# A nanobody against a DUF4258 domain protein

Our target is a DUF4258 domain-containing protein from Alphaproteobacteria. Its binding site includes a helical face rich in charged residues, among them Arg50, Arg53, Lys58, Lys62, Glu65 and Arg68. Beside that face lie strands carrying Asp31 to Arg33, Ser41 and Val43, and loops carrying Thr45, Lys71 and His90.

The target's sequence: MAFSMTRHARERTTARNIPPMIVEMIVEYGDSRECGAGARSYVLTGNSMRAIRKVAGKEIAKVIEPYRTQKAYVIENAGRIITAAFAYTH

The starting nanobody: QVQLVESGGGLVQAGGSLRLSCAASGSTFSAYDMGWYRQAPGKQRDFLAVIYTDGDTAYADSVKGRFTISRDNAKNTAYLQMNSLKVEDTAVYYCAALYEDGNDYDYWGQGTQVTVSS

Backbone model:
């Protein structure tokens, strides 16, 4: 994992119940897009899960699946994790 | 866009079996990973099983060995075979079509109730 987490991001990750390992997987394997002011957002997709299964194995992938379904996302800027949260879609 | 309708739920005795179906209409069914989930009152929605577009599968530990996910792309349908049912399996069961790429929407069914009596 190439990005560091700020103290703020670590605190928000814990408060939103997303383990740091999951944050790392989202950044490593997620699809990313620009979301303003140099920030990028990351989210897991089906392509992400195929890569995780191939590289990390099916046991890790099964742990990750609930986070894909709930659209867990990460916001990063300049190599720093700013936030990690669930995007609840209804 | 895709519409999903679950069926096959109902009341069953502990130790019994049910087969849930998830019929899809609309876009290309074969392009989606298909998943089964459940939610008991007052609890978060739990992942149970997923079947990927390449046919590979994954299961939550709580149902491994008892539940089997499958798909029939010709019928646009996903299935969940549930064996050795326990009272703890009582929940609303949902299927989902999970898109492969970034900004697309996942699709969810309305759910079907499964009630397991002792």
């Amino acid at each position: 994992m190439a990005f560091s987490m700020t103290r703020h991001a670590r605190e928000r990750t814990t408060a939103r119940n997303i383990p740091p390992m999951i944050v790392e997987m989202i950044v490593e394997y997620g699809d990313s897009r620009e979301c303003g002011a140099g920030a990028r957002s990351y989210v897991l997709t089906g392509n992400s899960m195929r890569a995780i299964r191939k590289v990390a194995g099916k046991e890790i992938a099964k742990v990750i699946e609930p986070y894909r379904t709930q659209k867990a996302y990460v916001i990063e800027n300049a190599g720093r994790i700013i936030t990690a949260a669930f995007a609840y879609t209804h | 866009q895709v519409q999903l309708v679950e069926s096959g739920g109902g009341l069953v005795q502990a130790g019994g079996s049910l087969r849930l179906s998830c019929a899809a209409s609309g876009s290309t069914f074969s392009a989606y990973d298909m998943g089964w989930y459940r939610q008991a009152p007052g609890k978060q929605r739990d992942f149970l099983a997923v079947i990927y577009t390449d046919g590979d599968t994954a299961y939550a530990d709580s149902v491994k060995g008892r539940f089997t996910i499958s798909r029939d792309n010709a019928k646009n349908t996903a299935y969940l075979q549930m064996n050795s049912l326990k009272v703890e399996d009582t929940a609303v069961y949902y299927c989902a079509a999970l898109y492969e790429d970034g900004n697309d929407y996942d699709y969810w069914g309305q759910g079907t109730q499964v009630t397991v009596s002792s």

Numbering runs sequentially along each chain, without an antibody numbering scheme. Every structure and binding outcome here comes from prediction, and none is measured. Each round mutates the best binder so far, which we call the reference, and is compared with it.

## The binding loops against the helical face

We begin in the binder's CDR1 with Asp33 to Gly. The aspartate forms a salt bridge with the target's Arg68. Under this variant, interaction with the target is predicted to be disfavoured, and no reliable complex emerges. Glycine has no side chain to pair with arginine, so the lost bridge is the likely cause.

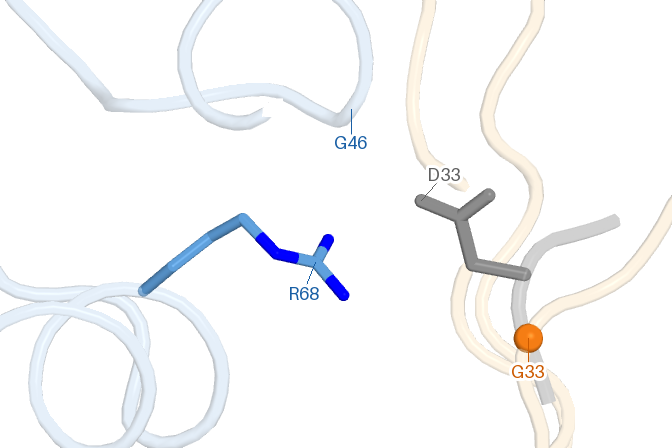
Asp33 to Gly near the target's Gly46 and Arg68, with the old side chain gray, the new residue orange and target residues blue. Only one of the repeated predictions is pictured each time, with dashes for its possible hydrogen bonds; the description keeps to bonds found in a majority of the models.

Round two combines Thr53 to Trp, Tyr59 to Arg and Asp101 to Glu. In CDR2, Thr53 grazes the target's Arg50 and Tyr59 its Lys62; in CDR3, Asp101 hydrogen-bonds to its Asn47. With these mutations, the binder is predicted to grip the target worse. Its placement is uncertain, and we cannot single out a cause.

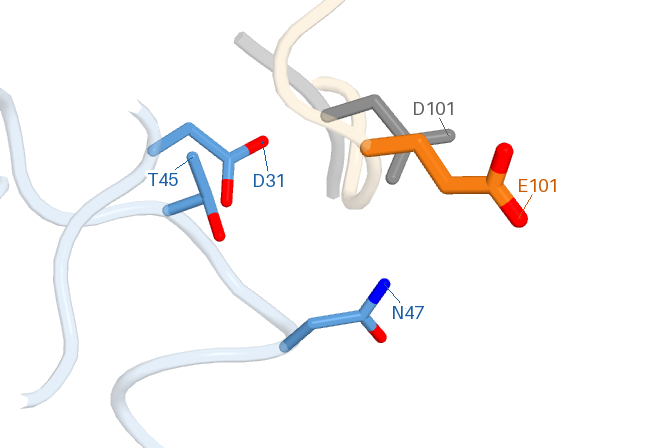
Asp101 to Glu, with the target's Asp31, Thr45 and Asn47.

Next comes Glu100 to Thr in CDR3. The glutamate forms a salt bridge with the target's Arg50, and its backbone hydrogen-bonds to Thr45, Gly46 and Asn47. Assuming the binder acquires this mutation, the modelled complex is about as stable as before. Threonine keeps backbone bonds to Asn47, while the binder's Thr53 gains a hydrogen bond to Arg50, perhaps offsetting the lost bridge. The reference stays.

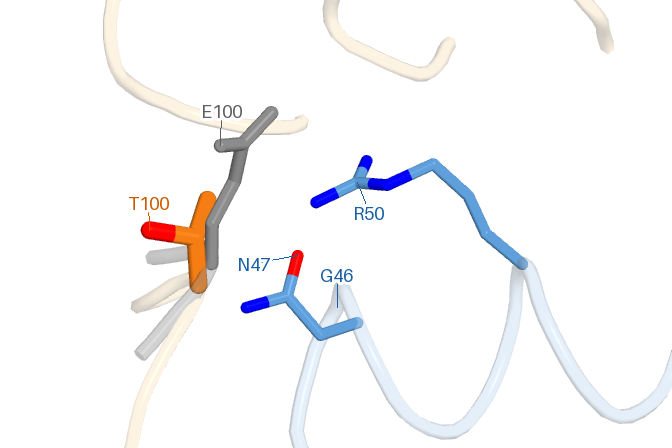
Glu100 to Thr, with the target's Gly46, Asn47 and Arg50.

Round four takes Tyr52 to Phe. This CDR2 tyrosine rests against the target's Arg53 and Glu65 and hydrogen-bonds to the latter. The mutation is expected to lower affinity, and it leaves no dependable pose. Since only a hydroxyl is removed, the bond to Glu65 appears to matter.

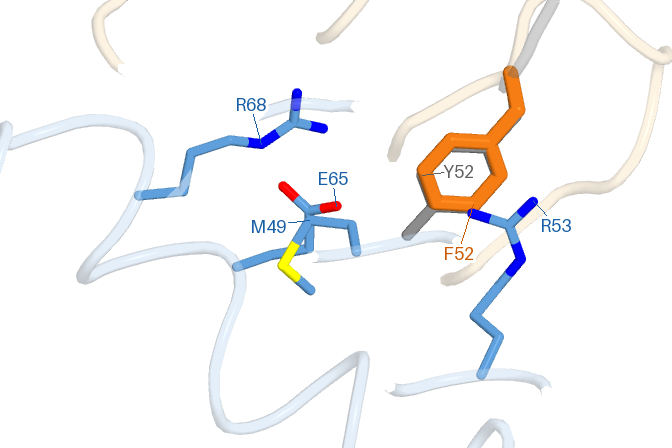
Tyr52 to Phe, overlaid on the reference pose with the target's Met49, Arg53, Glu65 and Arg68.

At the same position we try Tyr52 to Asp, replacing both the ring and the hydroxyl that meet those target residues. This probably impairs binding, by the prediction, and the pose is again unsettled. Aspartate likely fails to replace the hydrogen bond, and it brings negative charge toward Glu65.

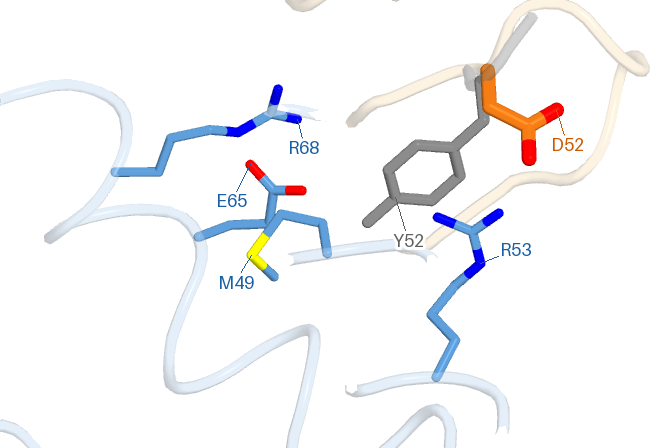
Tyr52 to Asp, overlaid on the reference pose with the target's Met49, Arg53, Glu65 and Arg68.

## CDR3 and the neighbouring CDR2

Round six is Tyr105 to Trp, at a CDR3 residue that only brushes the target's His90. Predicted binding with this mutation worsens, with no trustworthy arrangement of the chains. The larger ring may fit poorly, but so light a contact explains little.

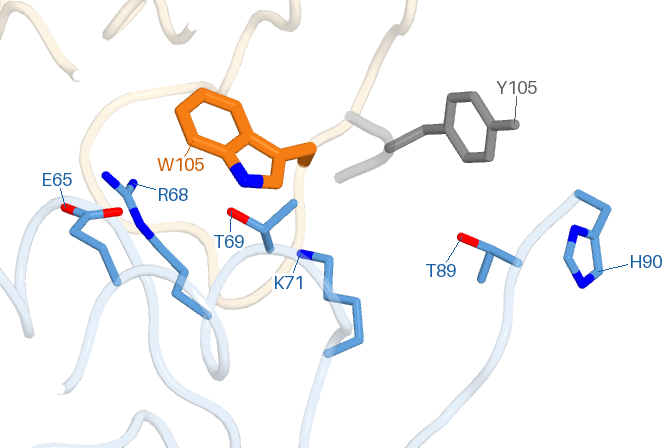
Tyr105 to Trp, overlaid on the reference pose near the target's Thr69, Lys71, Thr89 and His90.

Now we combine Tyr52 to Leu, Leu98 to Phe and Glu100 to Phe. Tyr52 holds the target's Glu65, Leu98 leans on its Arg68, and Glu100 pairs with its Arg50. Under this variant, the computed interaction is disfavoured, and the docking is doubtful. Losing the Tyr52 hydroxyl could be enough, though the effects cannot be separated.

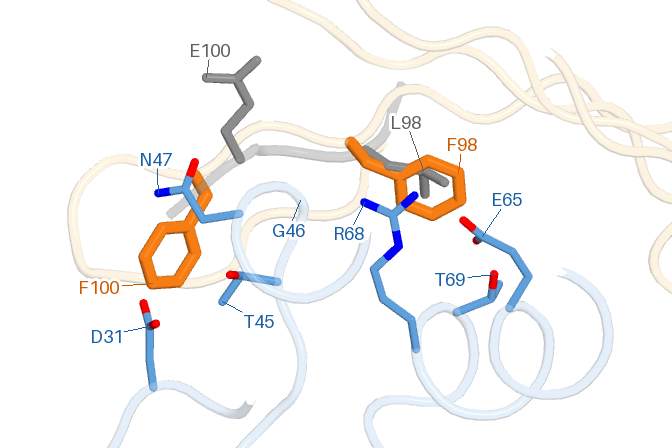
Glu100 to Phe and Leu98 to Phe, overlaid on the reference pose near the target's Gly46, Asn47, Glu65 and Arg68.

Round eight, Asp101 to Gly, removes the side chain that hydrogen-bonds to the target's Asn47. The binder is predicted to grip about the same. Glycine only skims the target's Asp31 and Asn47, suggesting that the bond is dispensable. We keep the reference.

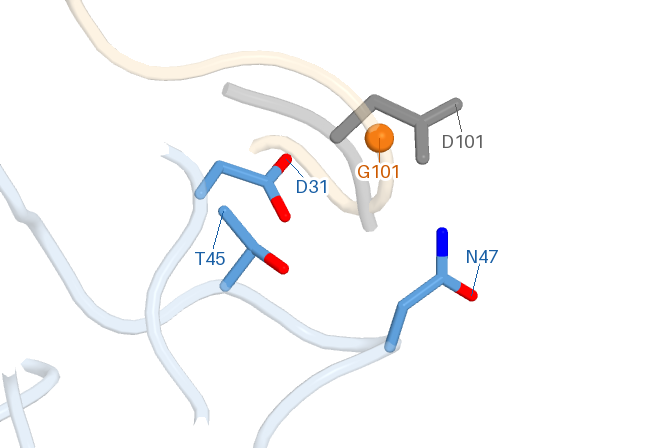
Asp101 to Gly, with the target's Asp31, Thr45 and Asn47.

We return to Tyr59 to Arg, this time alone, where the tyrosine just reaches the target's Lys62. Assuming the binder acquires it, the predicted complex is about as stable as before. Arginine is equally peripheral, and the binder's Thr53 picks up a hydrogen bond to the target's Arg50. We leave the mutation behind, but it seems unlikely to explain round two by itself.

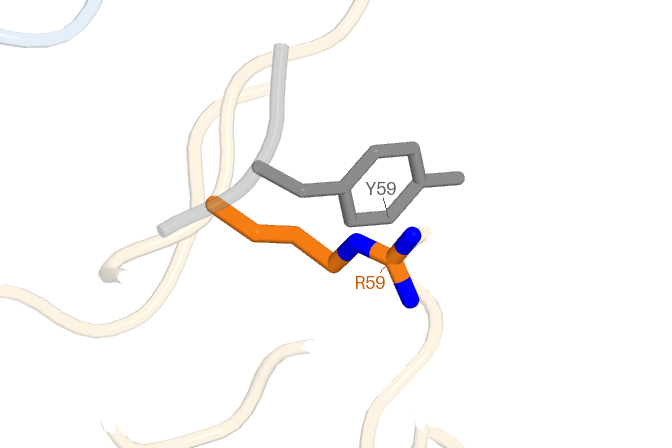
Tyr59 to Arg, with no target residue near enough to draw.

Round ten brings Leu98 to Gly, Asp101 to Glu and Gly102 to Asn. Leu98 lies against the target's Arg68, Asp101 bonds to its Asn47, and the Gly102 backbone bonds to its Asp31. Together these mutations are expected to lower affinity, and no clear pose results. Lost packing or an altered loop shape could be responsible.

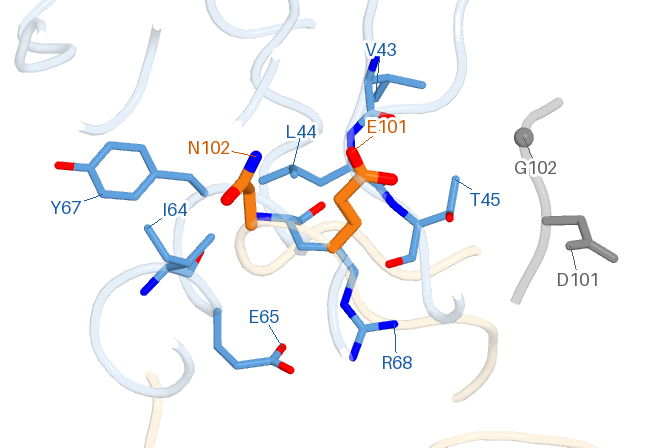
Asp101 to Glu and Gly102 to Asn, overlaid on the reference pose near the target's Val43, Leu44, Thr45 and Arg68.

Then Glu100 to Arg reverses the charge that pairs with the target's Arg50. The prediction is that this probably impairs binding, and the binder's position becomes uncertain. Neutral threonine is tolerated here, so repulsion or extra bulk is a likelier reason than the missing bridge alone.

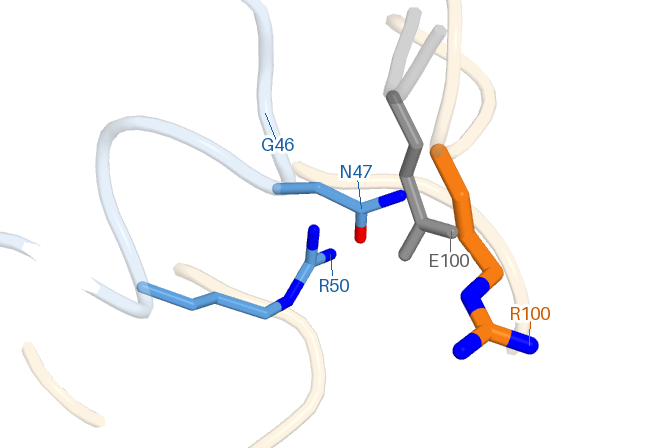
Glu100 to Arg, with the target's Gly46, Asn47 and Arg50.

## The strands, the Lys71 loop and the helices

Round twelve is Asn103 to Trp, at a CDR3 residue that hardly reaches the target's Arg33. Predicted binding with this mutation improves. Tryptophan spreads across the target's Phe3, Asp31, Ser32, Arg33, Ser41, Tyr42 and Val43. Its broad ring probably helps by burying strand surface that asparagine leaves uncovered. This becomes the reference.

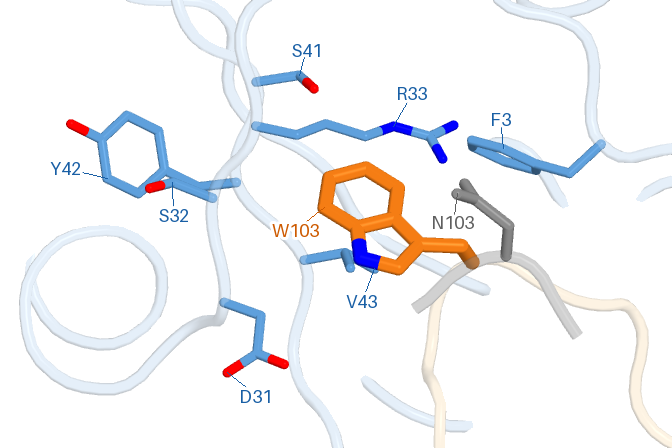
Asn103 to Trp, with the old binder overlaid on the new pose, beside the target's Phe3, Asp31 to Arg33 and Ser41 to Val43.

Further along, Asp106 to Asn neutralises a residue that forms a salt bridge with the target's Lys71. Under this variant, the modelled interaction is essentially unaffected. Asparagine hydrogen-bonds to the backbone of the target's Thr69, apparently a fair trade. The reference keeps Asp106.

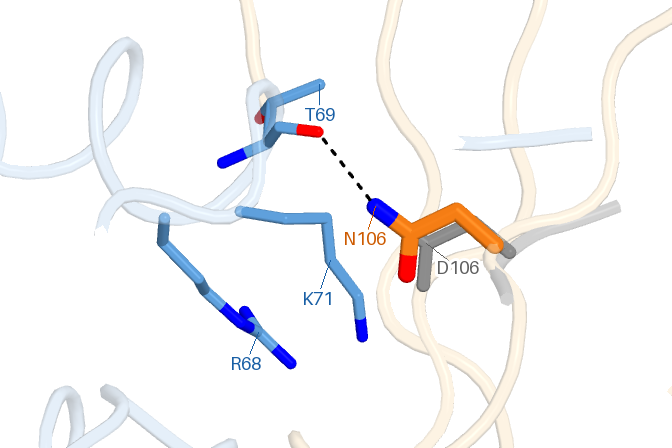
Asp106 to Asn, with the target's Arg68, Thr69 and Lys71.

Round fourteen moves to CDR2 with Ala58 to Trp. The alanine sits against the target's Lys62. With this mutation, the binder is predicted to grip far worse, and no credible complex forms. A space suited to a methyl group probably cannot hold an indole ring.

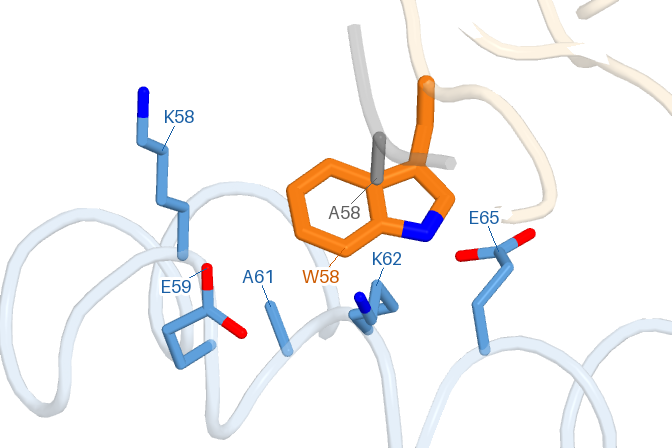
Ala58 to Trp, with the target's Lys58, Glu59, Ala61, Lys62 and Glu65.

Next we combine Trp103 to Phe, Asp104 to Asn and Asp106 to Asn. Trp103 covers the target's strands, while Asp104 meets its Lys71 through the backbone and Asp106 through a salt bridge. Assuming the binder acquires all three, the computed complex is more stable. Phe103 still covers Asp31 to Arg33, Ser41 and Val43, though no longer Phe3 or Tyr42. Asn104 keeps the backbone bond, and Asn106 bonds to both Lys71 and the Thr69 backbone. Asn106 alone makes little difference, so the gain may come from the other mutations or from the combination. All three enter the reference.

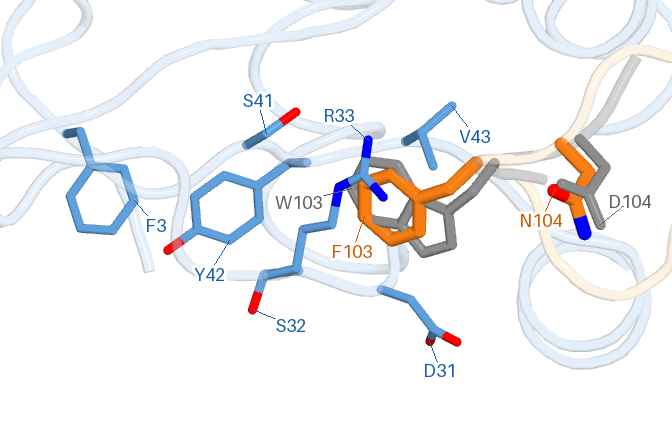
Trp103 to Phe and Asp104 to Asn, with target residues including Asp31, Ser32, Arg33, Ser41 and Val43.

Round sixteen is Tyr99 to Pro, where the tyrosine's backbone hydrogen-bonds to the target's Arg68. This mutation is expected to raise affinity greatly. Proline loses that bond and only grazes Arg68, so contacts do not explain the gain. Its ring restricts the backbone and may hold CDR3 in a shape suited to binding. We carry it forward.

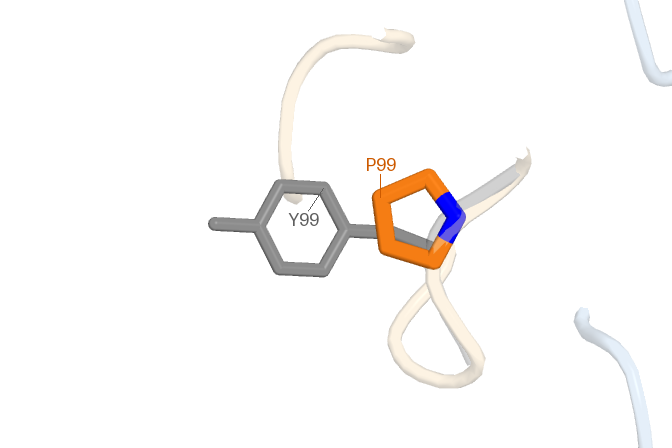
Tyr99 to Pro, with no target residue within drawing range.

We then try Ala58 to Asp, Glu100 to Tyr and Asn106 to Gln. In the reference, Ala58 touches the target's Ala61, Glu100 engages its Gly46, Asn47 and Arg50, and Asn106 bonds to its Thr69 and Lys71. By the prediction, this combination probably impairs binding severely, leaving the pose unresolved. Crowding at position 58 would fit round fourteen, but any of the mutations could contribute.

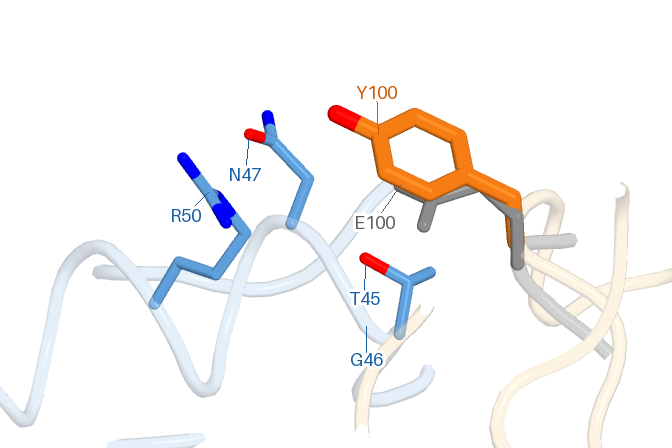
Glu100 to Tyr, with the target's Thr45, Gly46, Asn47 and Arg50.

Round eighteen is Asp56 to Phe in CDR2. The aspartate lies against the target's Arg53 and Lys58 and forms salt bridges with both. Predicted binding with this mutation worsens. Phenylalanine touches both residues and Lys62 too, but cannot pair with their charges. The bridge from the binder's Lys64 to the target's Glu59 also disappears. Added packing seems a poor substitute for charge here, and the reference stands.

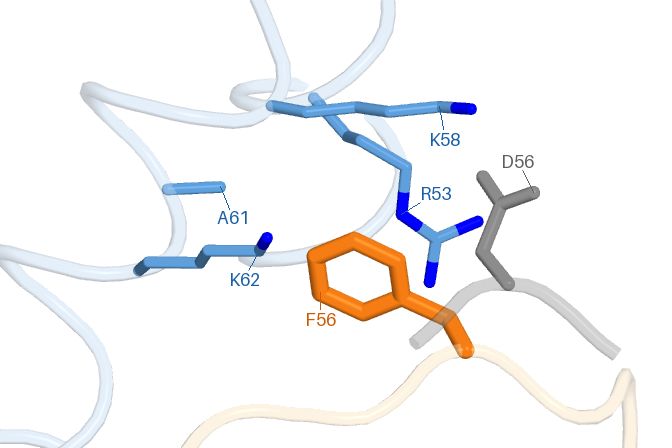
Asp56 to Phe, with the target's Arg53, Lys58, Ala61 and Lys62.

## What the target wants from a binder

The best design differs from the start by Tyr99 to Pro, Asn103 to Phe, Asp104 to Asn and Asp106 to Asn, all in CDR3. Its predicted binding is far better, and its interface is modelled with confidence.

The final sequence: QVQLVESGGGLVQAGGSLRLSCAASGSTFSAYDMGWYRQAPGKQRDFLAVIYTDGDTAYADSVKGRFTISRDNAKNTAYLQMNSLKVEDTAVYYCAALPEDGFNYNYWGQGTQVTVSS

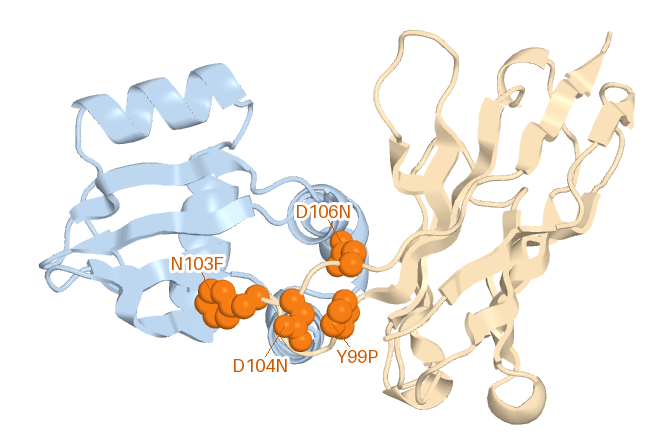
The whole final complex, with the target pale blue, the binder pale orange and side chains that differ from the start as orange spheres.

On the helical face, the predictions favour acidic binder residues opposite the target's basic ones: Asp33 against Arg68, and Asp56 against Arg53 and Lys58. They favour tyrosine at binder position 52, with its hydroxyl reaching the target's Glu65, and a small residue at 58. The binder's Asp54, Asp61 and Lys64 add salt bridges, while Tyr37, Phe47, Val50 and Leu98 supply packing, though none of these is tested alone.

In CDR3, the predictions favour proline at 99 and an aromatic ring at 103 to cover the target's strands. Asparagines at 104 and 106 suit the region around the target's Lys71, at least alongside Phe103. Position 100 accepts glutamate or threonine, and positions 59 and 101 show some freedom.

The predictions argue against removing the charge at binder positions 33 or 56, losing the hydroxyl at 52, placing tryptophan at 58 or 105, and setting an arginine at 100 opposite the target's Arg50.